The target is a hemerythrin-like domain-containing protein from Thalassotalea marina.

Target sequence: MLFKLVNMNKILYWISYMSLINNYFSVDHQKLDCLFEAFISHRTKGDDNGYNYFQLFHKGLIQHIEWEEKILFPFIENLVPMSQGPTSVMCEEHGQIKVLLEIIDHKLASQFNGEILEITQLTTILAAHNLKEENVLYPMIDNNINQAQRAEIFSEMELLQQTKRA

Starting minibinder: MSKKKKQAVFLAIGEVWKLADTGAIKEKDAIKESKKLLKIWLGEDYSEKKVEKLLKEVEEKLK

Co-folded model of the target and the binder:
Amino acid sequence: MLFKLVNMNKILYWISYMSLINNYFSVDHQKLDCLFEAFISHRTKGDDNGYNYFQLFHKGLIQHIEWEEKILFPFIENLVPMSQGPTSVMCEEHGQIKVLLEIIDHKLASQFNGEILEITQLTTILAAHNLKEENVLYPMIDNNINQAQRAEIFSEMELLQQTKRA
Amino acid sequence: MSKKKKQAVFLAIGEVWKLADTGAIKEKDAIKESKKLLKIWLGEDYSEKKVEKLLKEVEEKLK
């Protein structure tokens, strides 16, 4: 089939090459949105595959948050002394997002048949959270790092992801 | 459709095929989901031939 004729990993690697922080992380937000919509579509139909797409979304969002908290936020905090800065607000929101993800995952894994109200709570907080990152946080990082620092960030992100896979 | 959205769609397709590679979903389900994602990207212009042309153009640019 035509989807097997193309090395999707090679395409993904090429697309992300030399990206600004905002470009890479904004694209990752939209990738996660695609996976979440697949989950919602299958759940609306009562389809058994829905949970598989939620797990992709959940794992991907956790990886996204880890890149931010372990790599991006330390860079920001070193650029500006941050006792009450935007990274503190983002980490609080990450905590709320993680709690909602665990509740939804548990309900899906136990085949809960009712409405999962935490889905709406998650989409509301995540949409506002992602806009703050895309409009403020990611551009601030890109405006305050050079090409060598950006390459180091992507190298650390790759290493962090590979360590978790092993 | 923006360049970022196109990139996001291709990345999402990559994740779907990882599910198929582990056996969590069947190959036919991965093909079906990949086509849904490409329909979002292509809209009313979706066709198997147009998808093949697009993937070939991307492959050539990666050489």

Every structure here is modeled, so each effect on binding is a prediction, not a measurement.

## Variant 1

Binder Lys18 (helix 1), near the like-charged target Arg165, becomes Val, and Leu55 (helix 3), against target Leu2, becomes Phe. What follows for target engagement?

Prediction: Probably little change, so the starting design stays. Phe55 extends to target Phe3 and Val6, while Val18 has no steady partner. Removing a possible repulsion and adding hydrophobic contact bring no net gain here.

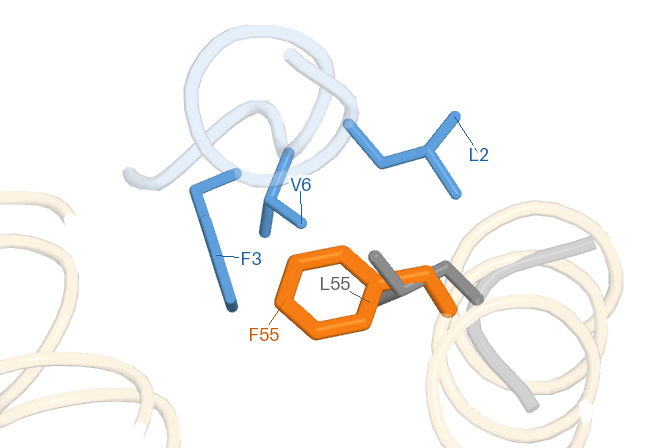
Leu55 to Phe beside target Leu2, Phe3 and Val6, with the old side chain gray, the new one orange and target residues blue. Each close-up shows one of several predicted models, with close polar atoms joined by dashes; the description keeps to bonds found in a majority of the models.

## Variant 2

Binder Leu11 (helix 1) rests on target Leu12 and Lys31, and Glu27 (helix 2) forms a salt bridge with target Lys4. Do Leu11 to Ile and Glu27 to Lys undermine the best design so far?

Prediction: Yes, binding weakens. Ile11 keeps only target Lys31, and the charge reversal removes the salt bridge. Either loss could be responsible.

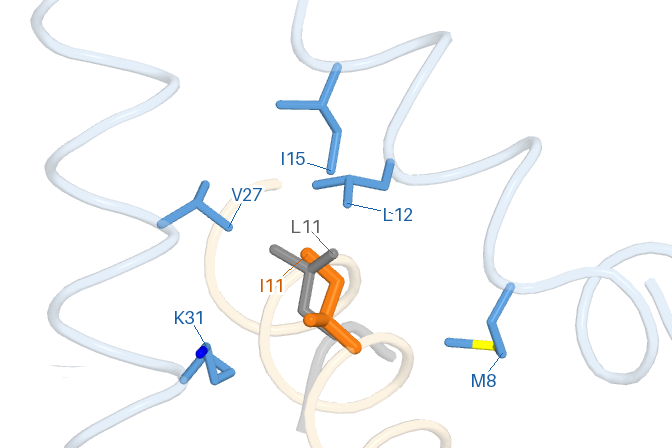
Leu11 to Ile near target Leu12, Val27 and Lys31.

## Variant 3

Binder Gln7 (helix 1) lies against target Ile15 and Val27. Which way, if any, does Gln7 to Met move binding?

Prediction: It stays about level, and the starting design remains. Met7 meets target Trp14, Met18 and Val27, suitable company for a nonpolar chain. However, the binder shifts and its Trp17 leaves target Phe3, perhaps offsetting any benefit.

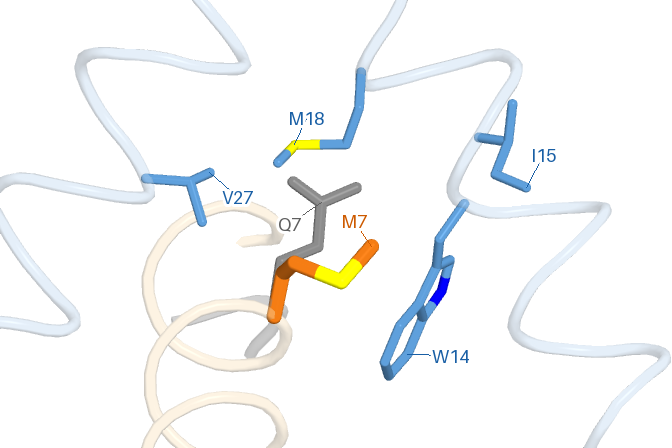
Gln7 to Met among target Trp14, Ile15, Met18 and Val27.

## Variant 4

Binder Glu15 (helix 1) contacts target Leu35 and Leu56, while Lys61 (helix 3) has no steady partner. True or false: Glu15 to Ala with Lys61 to Ser outperforms the best design so far?

Prediction: False, it falls far behind, with no reliable placement on the target. Losing the reach of Glu15 is a plausible cause, though the replacements are not separated.

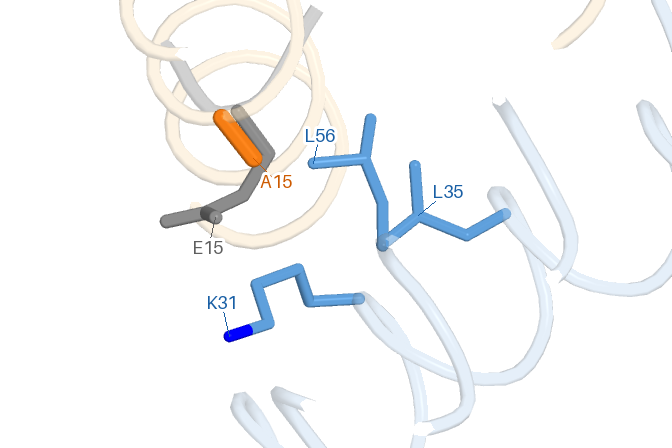
Glu15 to Ala near target Lys31, Leu35 and Leu56.

## Variant 5

Binder Ala12 (helix 1) grazes target Lys31, Cys34 and Leu35, and Val51 (helix 3) grazes target Phe3. How do Ala12 to Gly and Val51 to Ile affect engagement?

Prediction: Probably much weaker engagement, with no dependable bound arrangement. Glycine may loosen helix 1, or the larger Ile51 may crowd its neighbors.

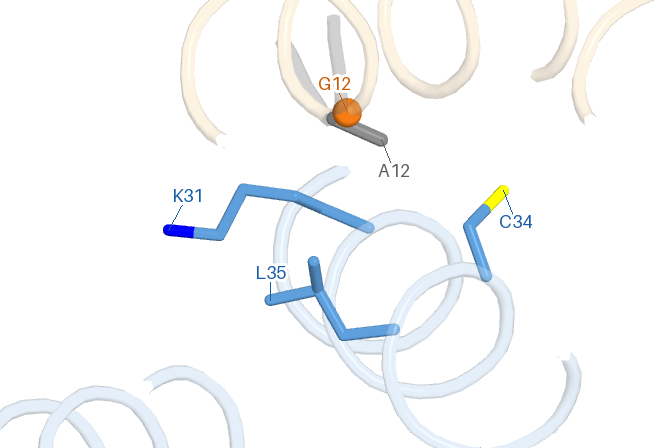
Ala12 to Gly beside target Lys31, Cys34 and Leu35.

## Variant 6

Binder Ala12 still lightly touches target Lys31, Cys34 and Leu35. Does Ala12 to Glu, alone, undercut the best design so far?

Prediction: Yes, severely, and the binder's position becomes uncertain. The space probably suits a small, helix-favoring side chain and cannot take a long, charged one.

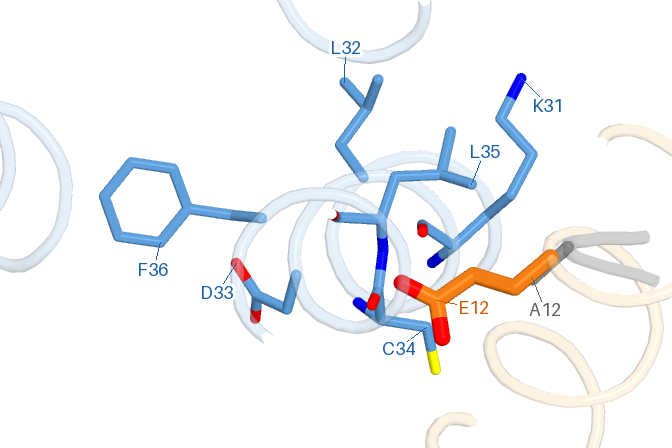
Ala12 to Glu, laid onto the earlier design's pose, near target Lys31, Cys34 and Leu35.

## Variant 7

In helix 1, binder Val9 brushes target Cys34 and Phe10 brushes target Met8. In what direction do Val9 to Leu and Phe10 to Val move binding?

Prediction: Downward. Both new side chains make only light contact, while binder Val16 and Leu19 lose target Tyr53. Changing size at adjacent positions may unsettle how the helix sits.

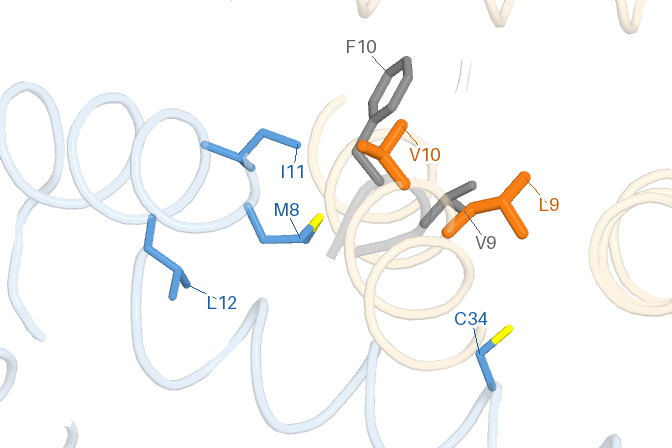
Phe10 to Val and Val9 to Leu near target Met8, Ile11 and Cys34.

## Variant 8

Binder Lys18 sits near target Arg165, and Asp29 (helix 2) skims target Asn49 and Tyr53. True or false: Lys18 to Arg with Asp29 to Asn beats the best design so far?

Prediction: False, it underperforms. Arg18 preserves the like-charge pairing and Asn29 has no steady contact. The binder shifts and loses the backbone hydrogen bond from its Ala24 to target Asn52, which may contribute.

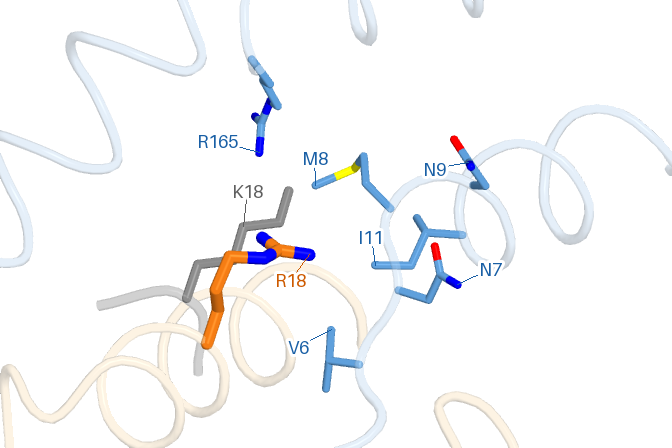
Lys18 to Arg near target Asn7, Met8 and Arg165.

## Variant 9

Binder Lys5 (helix 1) makes a backbone hydrogen bond with target Gln30, and Leu37 (helix 2) leans on target Cys34. What do Lys5 to Met and Leu37 to Thr do to engagement?

Prediction: Probably far weaker engagement, without a trustworthy docking position. Threonine is shorter, more polar and less suited to helices than leucine, making it a suspect, but Met5 may share the blame.

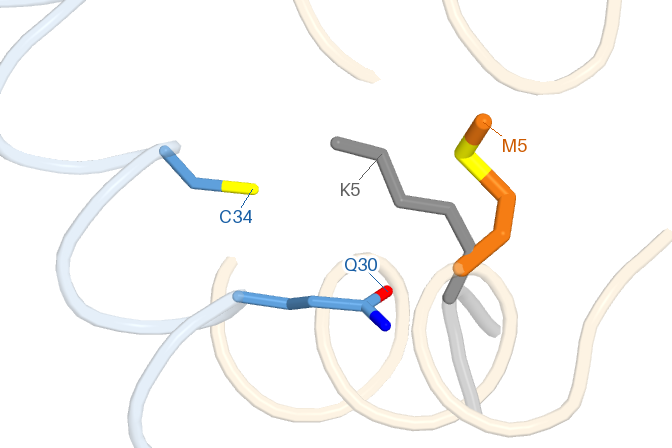
Lys5 to Met, laid onto the earlier design's pose, near target Gln30 and Cys34.

## Variant 10

Binder Lys49 (helix 3) makes no steady target contact. Does Lys49 to Glu set the best design so far back?

Prediction: No, it keeps pace, though it is not carried forward. Glu49 also stays clear of the target, which probably explains why the reversed charge is tolerated.

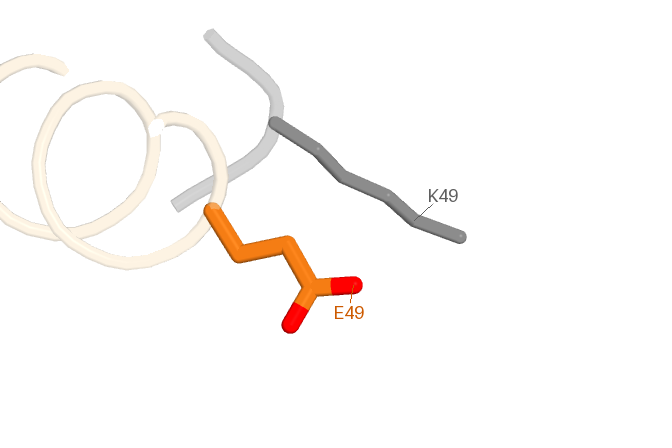
Lys49 to Glu, with no target residue close enough to draw.

## Variant 11

Binder Gln7 touches target Ile15 and Val27, while Lys61 has no lasting contact. Where do Gln7 to Met and Lys61 to Ile take binding?

Prediction: Upward, and both are carried forward. Met7 rests on target Ile15, and binder Trp41 gains target Asp33 and Cys34. Since Met7 alone was neutral, the gain points to Ile61 or the combination. Ile61 has no steady partner here, so its effect may be indirect.

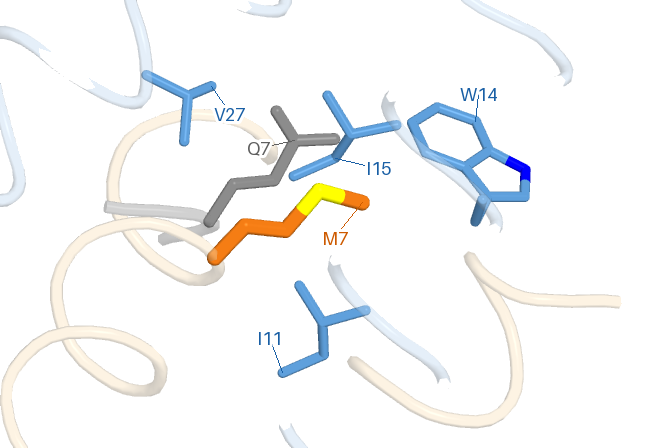
Gln7 to Met near target Ile11, Trp14, Ile15 and Val27.

## Variant 12

Binder Ala24, in the loop after helix 1, hydrogen-bonds through its backbone to target Asn52. True or false: Ala24 to Val outperforms the best design so far?

Prediction: True, and it is kept. Val24 only grazes target Asn52, but binder Glu15 gains a salt bridge with target Lys31, and binder Glu33 gains hydrogen bonds to target Asn49 and Tyr53. The branched residue may adjust the loop so that both helices sit better.

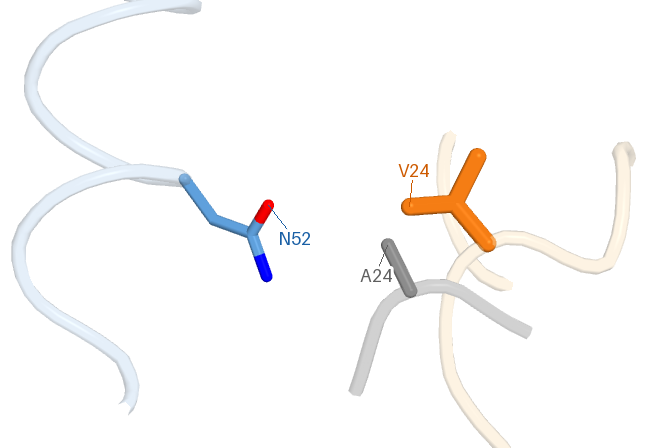
Ala24 to Val beside target Asn52.

## Variant 13

Binder Leu11 now contacts target Ile11 and Lys31, and Glu33 (helix 2) hydrogen-bonds to target His42, Asn49 and Tyr53. What is the consequence of Leu11 to Gln and Glu33 to Asp?

Prediction: Probably much weaker engagement. The binder shifts, Gln11 trades target Ile11 for Lys10, and Asp33 keeps target His42 and Tyr53 but loses Asn49. Added polarity at 11 or shorter reach at 33 could be the cause.

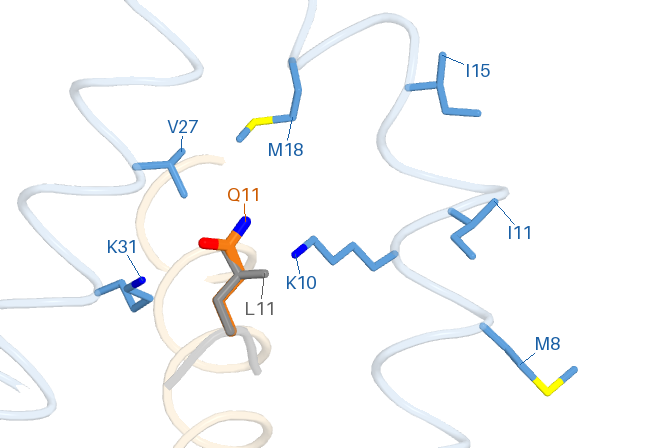
Leu11 to Gln among target Lys10, Ile11, Val27 and Lys31.

## Variant 14

Binder Val16 (helix 1) sits against target Tyr53, and loop residue Ile25 brushes target Asn52. Do Val16 to Gln and Ile25 to Tyr undermine the best design so far?

Prediction: Yes, badly, leaving no convincing bound position. Glutamine may suit the aromatic neighbor less well than valine does, or tyrosine may overcrowd the loop.

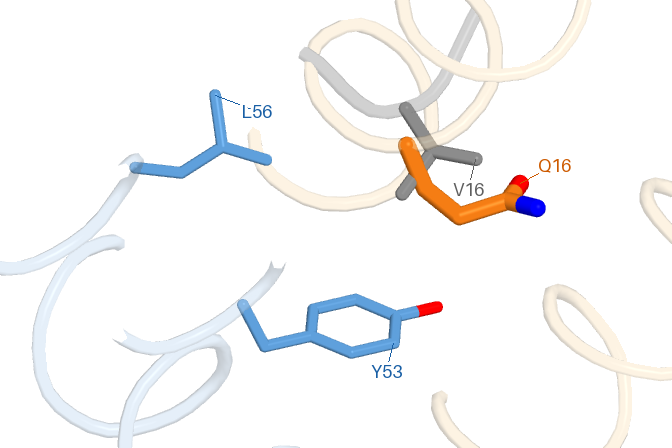
Val16 to Gln near target Tyr53 and Leu56.

## Variant 15

Binder Leu11 lies against target Ile11 and Lys31. Which way does Leu11 to Gln move binding by itself?

Prediction: Sharply downward. Gln11 keeps target Lys31 but loses Ile11, and the salt bridge from binder Glu15 disappears. This replacement alone could account for variant 13, and suggests that the site needs a hydrophobic side chain.

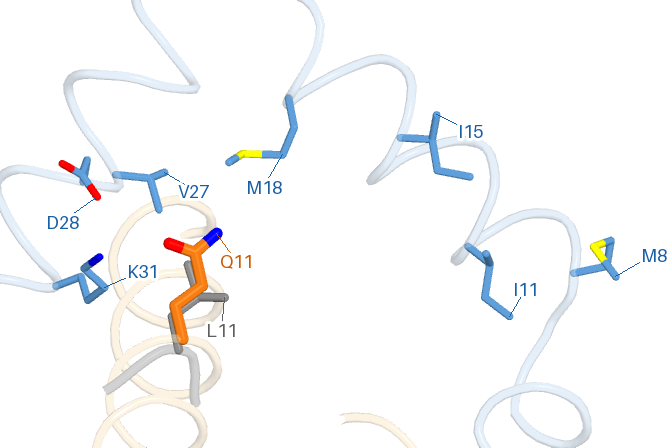
Leu11 to Gln near target Ile11, Ile15, Val27 and Lys31.

## Variant 16

Binder Lys3 (helix 1) has no steady partner, and Lys36 (helix 2) touches target His42. True or false: Lys3 to Glu with Lys36 to Leu surpasses the best design so far?

Prediction: True, and both are carried forward. Leu36 retains target His42, and the binder shifts, with Glu3 and Met7 meeting target Tyr13. Less positive charge may suit a target surface bearing several lysines, though neither replacement can claim sole credit.

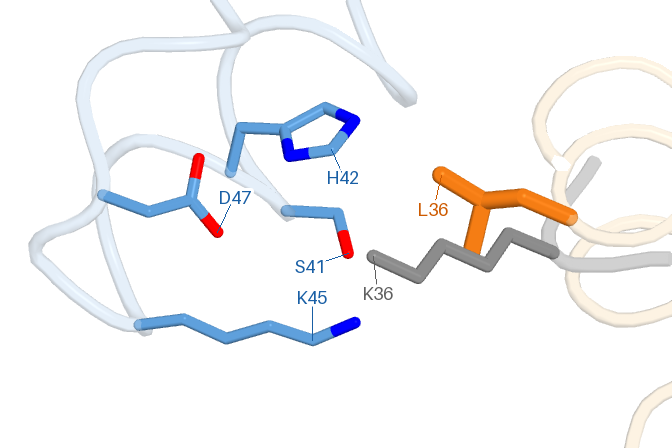
Lys36 to Leu near target Ser41, His42, Lys45 and Asp47.

## Variant 17

Neither binder Ser2, just before helix 1, nor Ile13, within it, steadily contacts the target. How does engagement respond to Ser2 to Asn and Ile13 to Ala?

Prediction: Probably weaker engagement. Neither new residue gains a partner, so direct contacts do not explain it. Binder Glu57 loses a salt bridge with target Lys10, perhaps because Ile13 helped brace the fold.

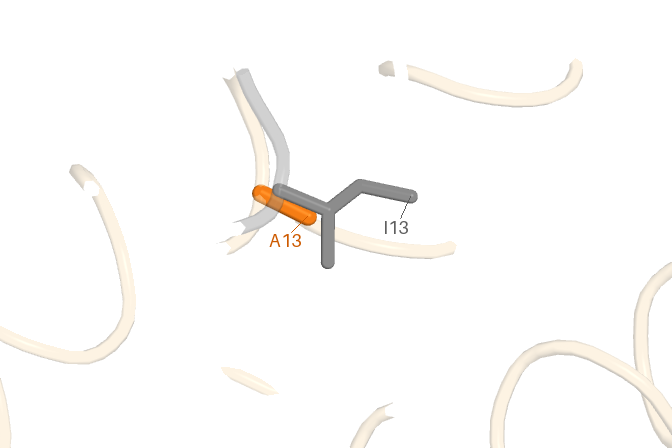
Ile13 to Ala, with no target residue close enough to draw.

## Variant 18

Binder Val9 now sits against target Cys34. Does Val9 to Ala compromise the best design so far?

Prediction: Yes, binding declines. Ala9 only skims target Cys34, and binder Met7 and Glu15 lose target Tyr13 and Leu35, respectively. With Leu9 also part of a weaker variant, valine may be the size that fits.

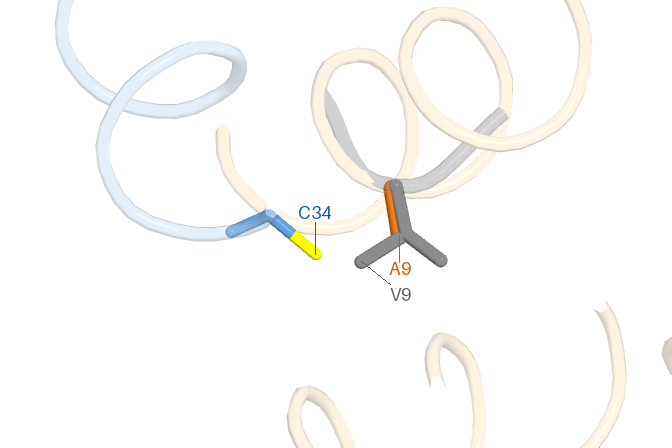
Val9 to Ala beside target Cys34.

## Variant 19

Binder Phe10 now rests on target Trp14, and Leu11 on target Lys31. In what direction do Phe10 to Met and Leu11 to Gln move binding?

Prediction: Steeply downward. Met10 gives up the aromatic pairing and only grazes target Leu5, while Gln11 stays on target Lys31. Gln11 was already costly alone, so the share due to Met10 is unknown.

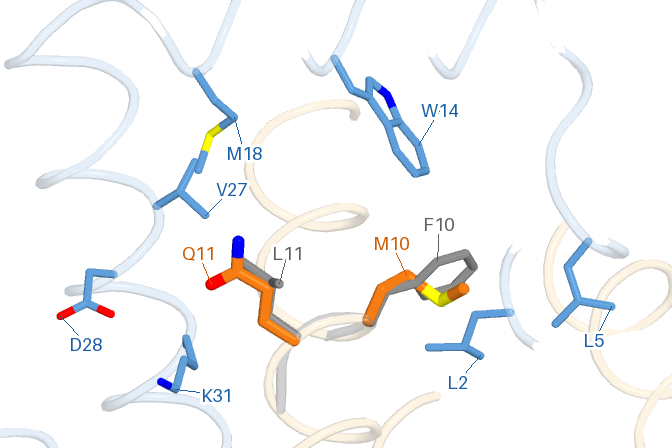
Leu11 to Gln and Phe10 to Met near target Leu5, Trp14, Val27 and Lys31.

## What the target wants

The best design overall is variant 16, which carries Lys3 to Glu, Gln7 to Met, Ala24 to Val, Lys36 to Leu and Lys61 to Ile. It is predicted to bind far better than the start, with a confidently modeled interface.

Final sequence: MSEKKKMAVFLAIGEVWKLADTGVIKEKDAIKESKLLLKIWLGEDYSEKKVEKLLKEVEEILK

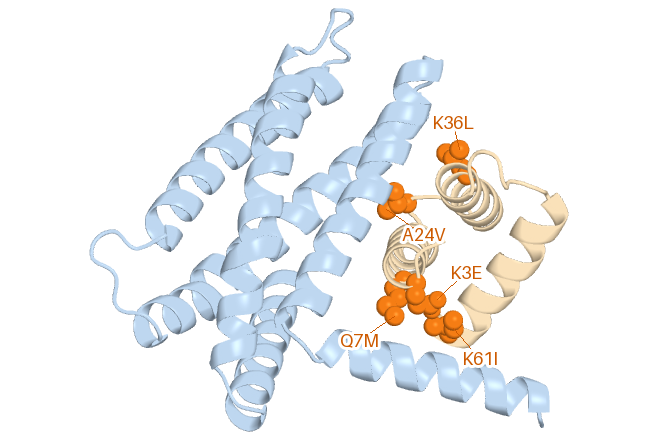
The final complex, with the target pale blue, the binder pale orange and side chains that differ from the start as orange spheres.

The predictions favor a largely nonpolar face on binder helix 1. Met7 lies among target Tyr13, Trp14, Tyr17, Met18 and Val27, and binder Phe10 and Ile61 join it at Trp14. The clearest preferences, each tested alone, are Val over Ala at 9, Leu over Gln at 11, Ala over Glu at 12, and Val over Ala at loop position 24.

In the model, binder Val16 and Leu37 add hydrophobic contact with target Tyr53, and binder Leu36 with target His42. Long acidic side chains supply polar links: binder Glu15 to target Lys31, Glu33 to target His42 and Tyr53, and Glu57 to target Lys10. Evidence for these positions comes only from paired replacements or modeled contacts.

Above all, the predictions advise against polarity at binder position 11, bulk and charge at 12, and trimming at 9. More tentatively, they discourage shortening Glu15 or making Val16 or Leu37 polar.